# Replacements in an antibody Fv modelled against a Bacillales ATP-binding cassette protein

The binder covered a surface of helices and connecting loops, rich in arginine and lysine with acidic and polar residues among them. This surface belonged to an ATP-binding cassette domain-containing protein from Bacillales, of which the sequence may represent one domain.

Target sequence: HKTIEDNVAFGLKMQKVGKKKRLNAARSMLDHVGLSGFGRRFPEELSGGQQQRVALARALVANPRVLLMDEPFSALDKKKKKQR

Starting Fv: VH: EVQLQESGPSLVKPSQTLSLTCSVTGDSITLRGWSWIRKFPGNKLEYMGYIDVDGKTDYHPSLKSRISITRDTSKNQYYLQLNSVTTEDTATYYCASNSGSVWGAGTTVTVSS VL: DIVLTQSPATLSVTPGDSVSLSCRASQSIDGYLHWYQQKSHESPRLLIKYADTLESGIPSRFSGSGSGTDFTLSINSVETEDFGMYFCQQTNSLPYTFGGGTKLEIK

The two are predicted to dock like this:
Amino acid sequence: HKTIEDNVAFGLKMQKVGKKKRLNAARSMLDHVGLSGFGRRFPEELSGGQQQRVALARALVANPRVLLMDEPFSALDKKKKKQR
Amino acid sequence: EVQLQESGPSLVKPSQTLSLTCSVTGDSITLRGWSWIRKFPGNKLEYMGYIDVDGKTDYHPSLKSRISITRDTSKNQYYLQLNSVTTEDTATYYCASNSGSVWGAGTTVTVSS
Amino acid sequence: DIVLTQSPATLSVTPGDSVSLSCRASQSIDGYLHWYQQKSHESPRLLIKYADTLESGIPSRFSGSGSGTDFTLSINSVETEDFGMYFCQQTNSLPYTFGGGTKLEIK
């Protein structure tokens, strides 16, 4: 029974990244997927769309190439791109 | 660049409904959560509630019986309704992104007979 | 509700001074503490998020520290544009709450 930020940071924990650093990375990634302030919530408190964004954040936060990008979320907005 | 602008009446009578609009430009409102915050006379800030990326809301418990936050994705706007207002609801109302990174300029609402 | 107590209520300084503003939470909020600046007739401006992470575009003379219940905003070499109100906010638990503010004013 883990919080959303713990779930997002799980891959970094497995890479032995320290707690402060991995939680800050998880919180920053949650902000970038539009879930600012959700890090302390539990998965059962989220809608299906929010859970999809958490899964995306979890996949992205562990990817070193994405962590070095200035704007990792520009590639994630399929609705915005389709509208244009 | 994302910009927010509040609009609505500056004067509302007690017992009426306060209705405010936040117009968002530069980004789709479906990409993040959005909040309403108010500042009372005396510099006290209160987080009123938010609407998330799926349109689900969460409200301050003290306001839950009389607050409604909604959105219209086709107009790229979200809204505050506060029912049964009293003079204690006199405040400057702000719309903001839920992260607090972007704020509107604020609109002052006075509740008075 | 989690109460955030800011001290001092007013801090009078000369430009060039370095200062620290305190925010204390009534219970642990881990690192879910954010700092805002608000000048007269302006909306709040996010300075520091998650206790110690500088918001993009904010000058590096601002920094934050702390965890649990005791948090500090530091300004190294105050500039004239820094005078105004400073608020802390917690987002650990609903309802999210703000501190009462510290006024930073010219001596």
């Amino acid at each position: 029974h883990k919080t959303i930020e713990d779930n997002v940071a799980f891959g970094l924990k497995m890479q032995k990244v320290g707690k402060k650093k991995r939680l800050n990375a998880a919180r920053s990634m949650l902000d970038h997927v539009g879930l600012s302030g959700f890090g302390r919530r539990f998965p059962e408190e989220l809608s299906g769309g929010q859970q999809q964004r958490v899964a995306l954040a979890r996949a992205l936060v562990a990817n070193p190439r994405v962590l070095l990008m200035d704007e990792p979320f520009s590639a994630l907005d399929k609705k915005k791109k389709k509208q244009r | 660049e994302v910009q927010l602008q509040e609009s609505g009446p500056s004067l509302v009578k007690p017992s009426q409904t306060l209705s405010l609009t936040c117009s968002v430009t530069g980004d789709s409102i479906t990409l993040r959560g959005w909040s309403w915050i108010r500042k009372f006379p005396g510099n006290k800030l209160e987080y009123m509630g938010y609407i998330d990326v799926d349109g689900k809301t969460d409200y301050h418990p003290s306001l839950k019986s009389r607050i409604s936050i909604t959105r219209d994705t086709s107009k790229n706007q979200y809204y505050l309704q506060l029912n049964s207002v009293t003079t204690e609801d006199t405040a400057t109302y702000y719309c903001a992104s839920n992260s607090g990174s972007v704020w509107g300029a604020g609109t002052t609402v006075t509740v008075s007979s | 509700d989690i109460v955030l107590t800011q001290s001092p209520a007013t801090l009078s300084v000369t430009p060039g001074d370095s200062v620290s503003l305190s925010c204390r939470a009534s219970q642990s909020i881990d690192g879910y503490l954010h700092w805002y600046q608000q000048k007269s007739h302006e909306s709040p401006r996010l300075l520091i998020k998650y206790a110690d992470t500088l918001e993009s575009g904010i000058p590096s003379r601002f920094s934050g520290s702390g965890s649990g219940t005791d948090f500090t905003l530091s300004i190294n070499s105050v500039e004239t544009e820094d005078f105004g109100m400073y608020f802390c906010q917690q987002t650990n638990s609903l309802p999210y709450t703000f501190g009462g503010g510290t006024k930073l004013e010219i001596k």

All structures and outcomes were computed, so the rankings express predicted interface quality and rest on no experiment. Each mutant was compared with the current lead, initially the starting Fv. Numbering is sequential along each chain. Binder residues are marked VH or VL, and unmarked residues belong to the target.

## VH D54E

VH D54, in CDR-H2, hydrogen-bonded to S47 and the Q50 backbone and lay against G49. Lengthening it to glutamate was predicted to be tolerated, leaving the lead unchanged. The pose shifted, and the glutamate kept the S47 bond while resting against Q50, suggesting that either acid could serve here.

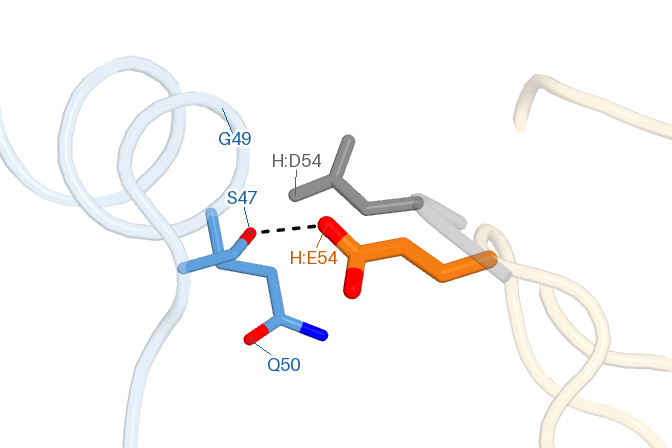
VH D54E beside S47, G49 and Q50, with the old side chain gray, the new one orange and target residues blue. Each close-up shows one of several predicted models, with close polar atoms joined by dashes; the description keeps to bonds found in a majority of the models.

## VL Y32Q

In CDR-L1, VL Y32 hydrogen-bonded to E5 and R27 and packed against both, as well as G39 and R40. The glutamine mutant ranked lower and could not be placed reliably on the target. Glutamine can form hydrogen bonds, but it probably could not substitute for the ring's broad packing surface.

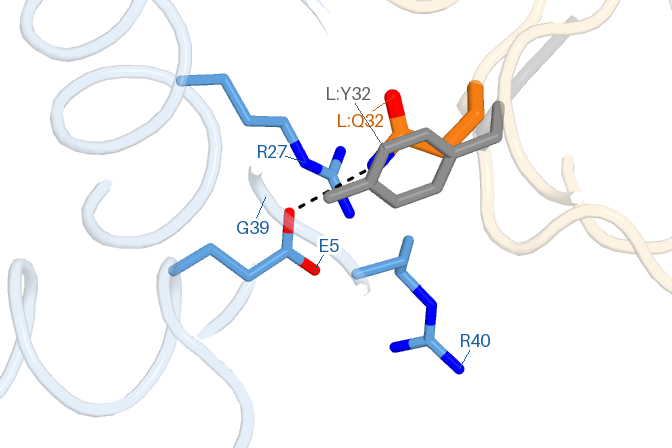
VL Y32Q with E5, R27, G39 and R40.

## VH L31S

VH L31, in CDR-H1, bonded to R53 through its backbone. With serine here, the design ranked higher and became the current lead. The backbone bond persisted, while the distant VL D30 gained a salt bridge to R27 and approached the like-charged E5. The local contacts did not explain the improvement, which may have been indirect.

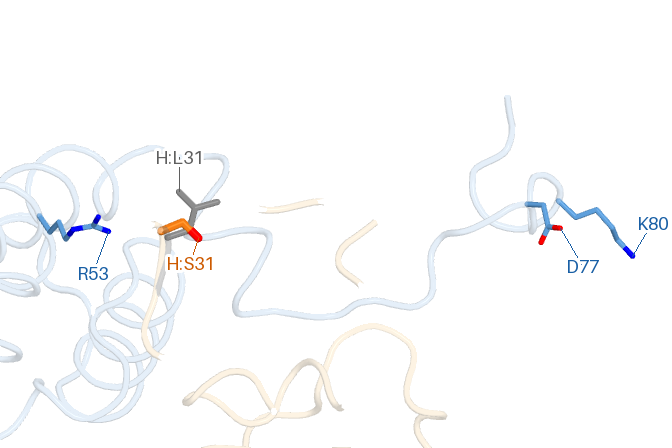
VH L31S with R53, D77 and K80.

## VL Y50F

The CDR-L2 residue VL Y50 lay against R27 and D31 and hydrogen-bonded to D31. Replacement by phenylalanine was predicted to be severely damaging, and no dependable pose emerged. Since only the hydroxyl was removed, its bond to the D31 carboxylate was probably important.

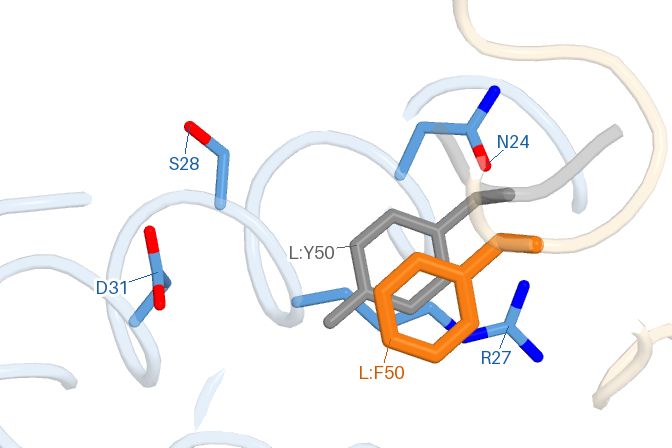
VL Y50F with N24, R27, S28 and D31.

## VH S99P

VH S99, in CDR-H3, also rested against D31. The proline mutant ranked far lower, with its placement left uncertain. Proline removes the backbone NH and restricts the chain, so it may have distorted a loop in which neighbouring VH N98 bonded to the S36 backbone.

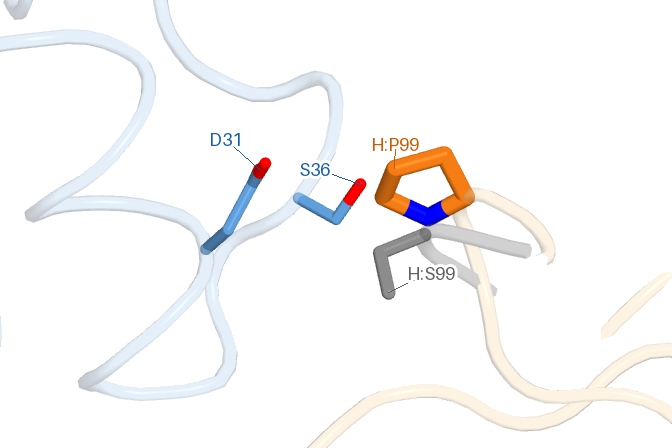
VH S99P laid onto the earlier design's pose, with D31 and S36.

## VL D30Q

In the current lead, VL D30 of CDR-L1 formed salt bridges with R27 and R40 while sitting near E5. Exchanging it for glutamine was predicted to be highly damaging, and the complex could not be modelled with confidence. Attraction to the arginines apparently outweighed any repulsion from E5.

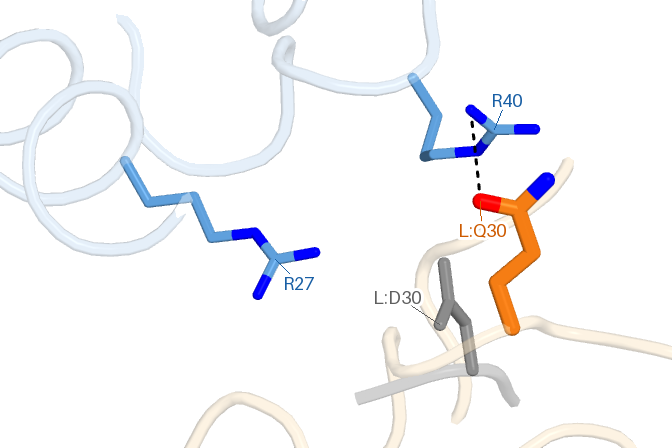
VL D30Q with R27 and R40.

## VL Y50H

Histidine was next tried in place of VL Y50, the tyrosine that contacted R27 and bonded to D31. This mutant ranked much lower and had no reliable pose. Histidine can donate a hydrogen bond but is shorter. Together with the phenylalanine result, this suggested a need for a donor with tyrosine's reach.

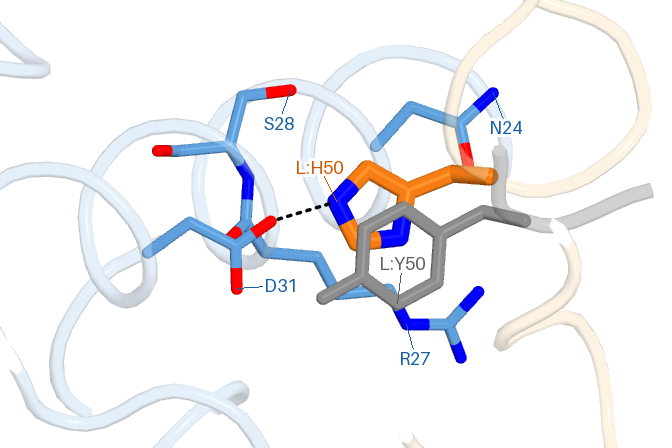
VL Y50H with N24, R27, S28 and D31.

## VL D52E

VL D52, in CDR-L2, made a salt bridge with K20 and a hydrogen bond with N24. Glutamate was predicted to be advantageous and was carried forward. In a shifted pose, it lost the N24 bond but kept the salt bridge and packed against K20. The longer side chain may have offered more surface to this helix.

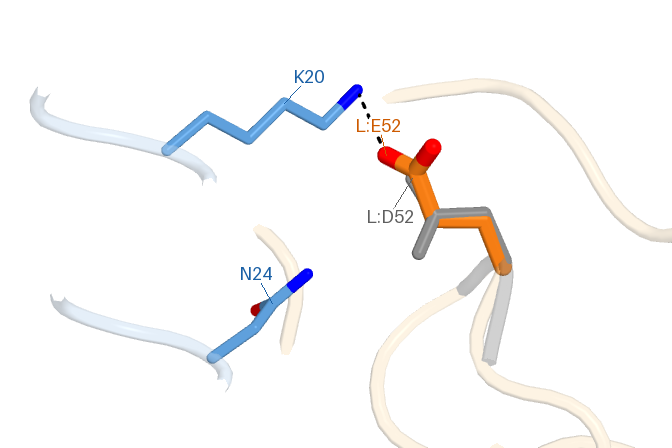
VL D52E with K20 and N24, the old binder laid onto the new pose.

## VH G33A

VH G33, in CDR-H1, only grazed G34. Adding a methyl group gave an alanine mutant that ranked lower. The alanine brushed G34 and S36, and VH N98 gained packing against S36, but VH R32 lost its contact with G34. Even this small addition may have disturbed the fit against the target loop.

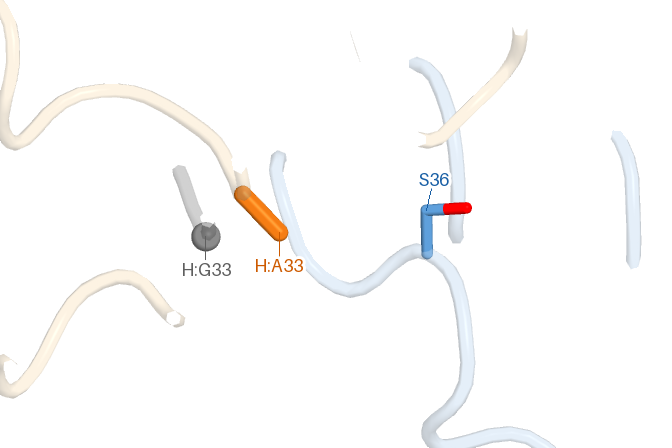
VH G33A with S36.

## VL Y32A

VL Y32, still bonded to E5 and R27 and lying against them and R40, was cut back to alanine. The replacement was predicted to be very damaging, and no trustworthy pose was found. Alanine offered neither ring nor polar group, consistent with a heavier penalty than glutamine had incurred against the starting design.

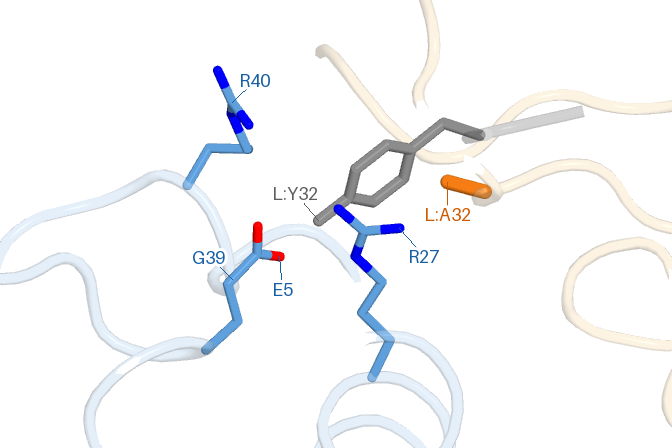
VL Y32A with E5, R27, G39 and R40.

## VL N92Y

In CDR-L3, VL N92 hydrogen-bonded to R40. The tyrosine mutant ranked higher and took over as the current lead. It retained hydrogen bonding to R40, added a bond through its backbone and packed against the arginine, although VL D30 lost its R40 salt bridge. Aromatic rings pair well with arginine's flat, charged end, and the fuller contact probably outweighed that loss.

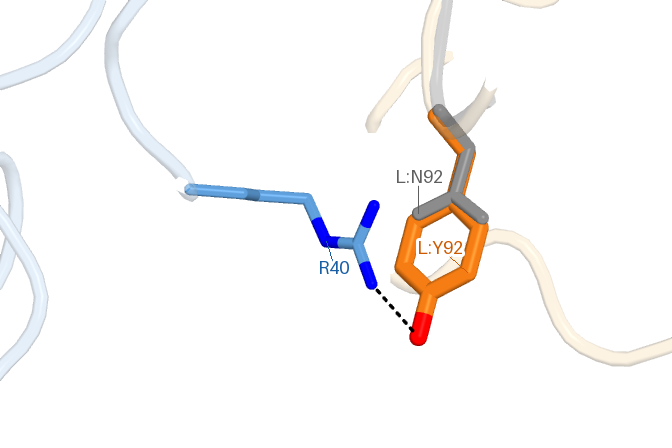
VL N92Y with R40.

## VH K56G

VH K56, in CDR-H2, had no persistent contact with the target. Replacing it with glycine left the ranking about level, and the lead was retained. Glycine made no steady contact either, so this side chain seemed to contribute little.

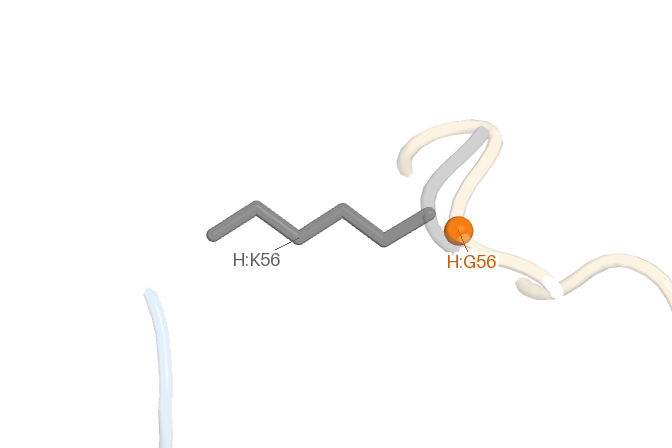
VH K56G, with no target residue close enough to be drawn.

## VL G31P

VL G31 lightly touched R27 from its place between VL D30 and VL Y32. Proline here was predicted to be strongly damaging. It packed against R27, but VL D30 lost its salt bridge to that arginine and moved away from E5, and VH R32 lost contact with G34. A stiffened CDR-L1 may have displaced contacts worth more than the one gained.

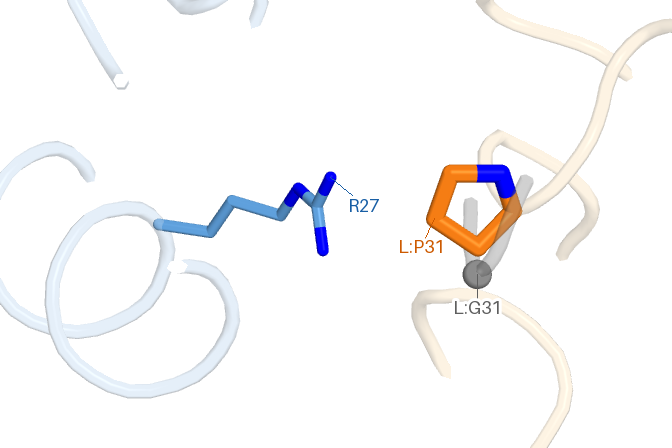
VL G31P with R27.

## VL E52W

VL E52 lay along K20 and formed a salt bridge with it. Tryptophan in its place ranked higher, making this mutant the current lead. The salt bridge disappeared, the indole rested against K21 and N24, and VL T53 gained a hydrogen bond to N24. As with the earlier glutamate, more contact with the helix probably helped, and negative charge appeared dispensable.

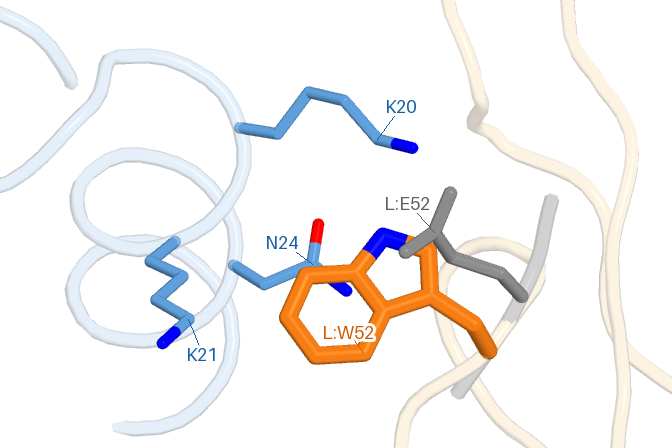
VL E52W with K20, K21 and N24.

## VL T53V

VL T53, the CDR-L2 residue now bonded to N24, was replaced by similarly shaped valine. The prediction was that this would be damaging. Valine still touched N24 but could not hydrogen-bond to it, which pointed to the threonine hydroxyl as the useful feature.

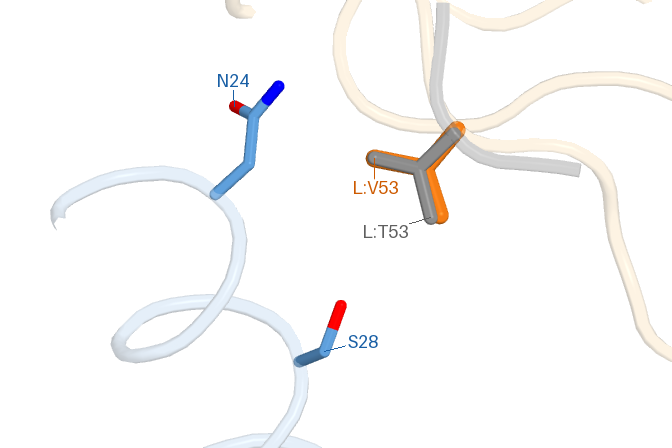
VL T53V with N24 and S28.

## VH G26D

VH G26, in CDR-H1, made no lasting target contact. Aspartate was predicted to be tolerated but was not carried forward. It also found no steady partner, suggesting that extra negative charge did little without a basic residue to engage.

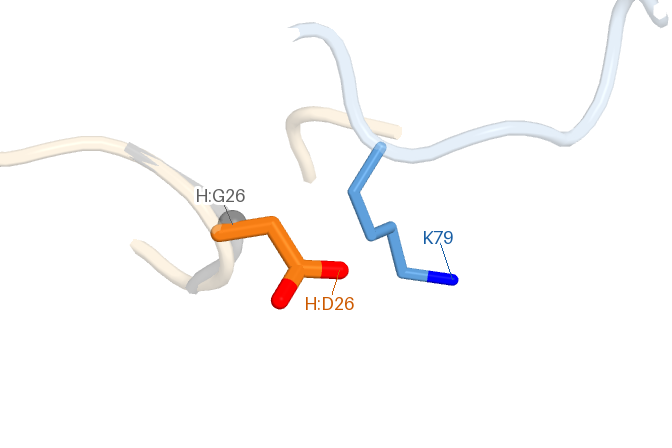
VH G26D with K79, the old binder laid onto the new pose.

## VH S31D

VH S31 bonded to R53 through its backbone. The aspartate mutant ranked about the same, so serine stayed. The backbone bond remained and no salt bridge formed. Leucine, serine and aspartate had all made this contact, leaving the advantage of the small polar residues unexplained.

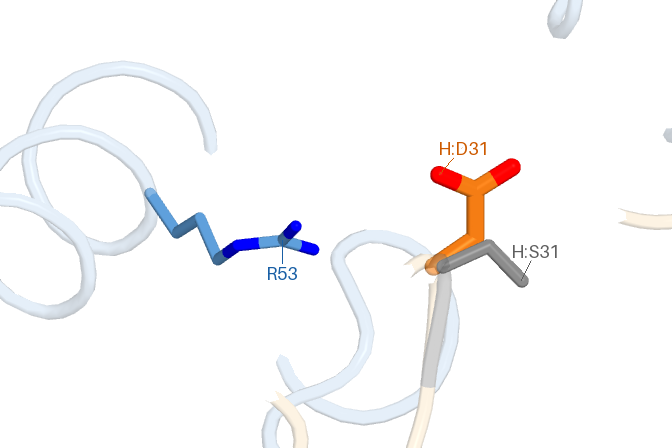
VH S31D with R53, the old binder laid onto the new pose.

## The resulting design

The best design carried VH L31S, VL D52W (by way of glutamate) and VL N92Y. It ranked far higher than the starting Fv, and its interface was predicted with confidence.

Final Fv: VH: EVQLQESGPSLVKPSQTLSLTCSVTGDSITSRGWSWIRKFPGNKLEYMGYIDVDGKTDYHPSLKSRISITRDTSKNQYYLQLNSVTTEDTATYYCASNSGSVWGAGTTVTVSS VL: DIVLTQSPATLSVTPGDSVSLSCRASQSIDGYLHWYQQKSHESPRLLIKYAWTLESGIPSRFSGSGSGTDFTLSINSVETEDFGMYFCQQTYSLPYTFGGGTKLEIK

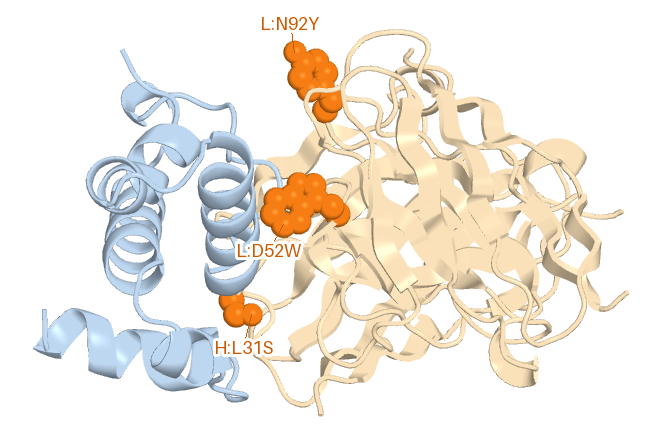
The whole final complex, with the target pale blue, the binder pale orange and side chains that differ from the start as orange spheres.

## What the predictions favored against this target

The interface depended most clearly on the VL residues around R27. The predictions favored tyrosine at VL 32, spanning E5, R27 and R40, tyrosine at VL 50, bonding to D31, and aspartate at VL 30, pairing with R27. They also favored tyrosine at VL 92 against R40, a large aromatic at VL 52 against K21 and N24, and a hydroxyl at VL 53 for N24.

On the VH side, a small polar residue was preferred at VH 31, whose backbone held R53, and either acid suited VH 54 beside S47 and Q50. VH Y50 and VH N98 bonded to R41 and the S36 backbone, respectively, but were never varied. The replacements at VH 26 and VH 56 made little difference.

The predictions argued against replacing VL Y32 or VL Y50, neutralizing VL D30, removing the VL T53 hydroxyl, enlarging VH G33, or placing proline at VL 31 or VH 99. Overall, this basic surface was predicted to reward aromatic packing and well-placed hydrogen bonds, with negative charge useful only where it met a suitable partner.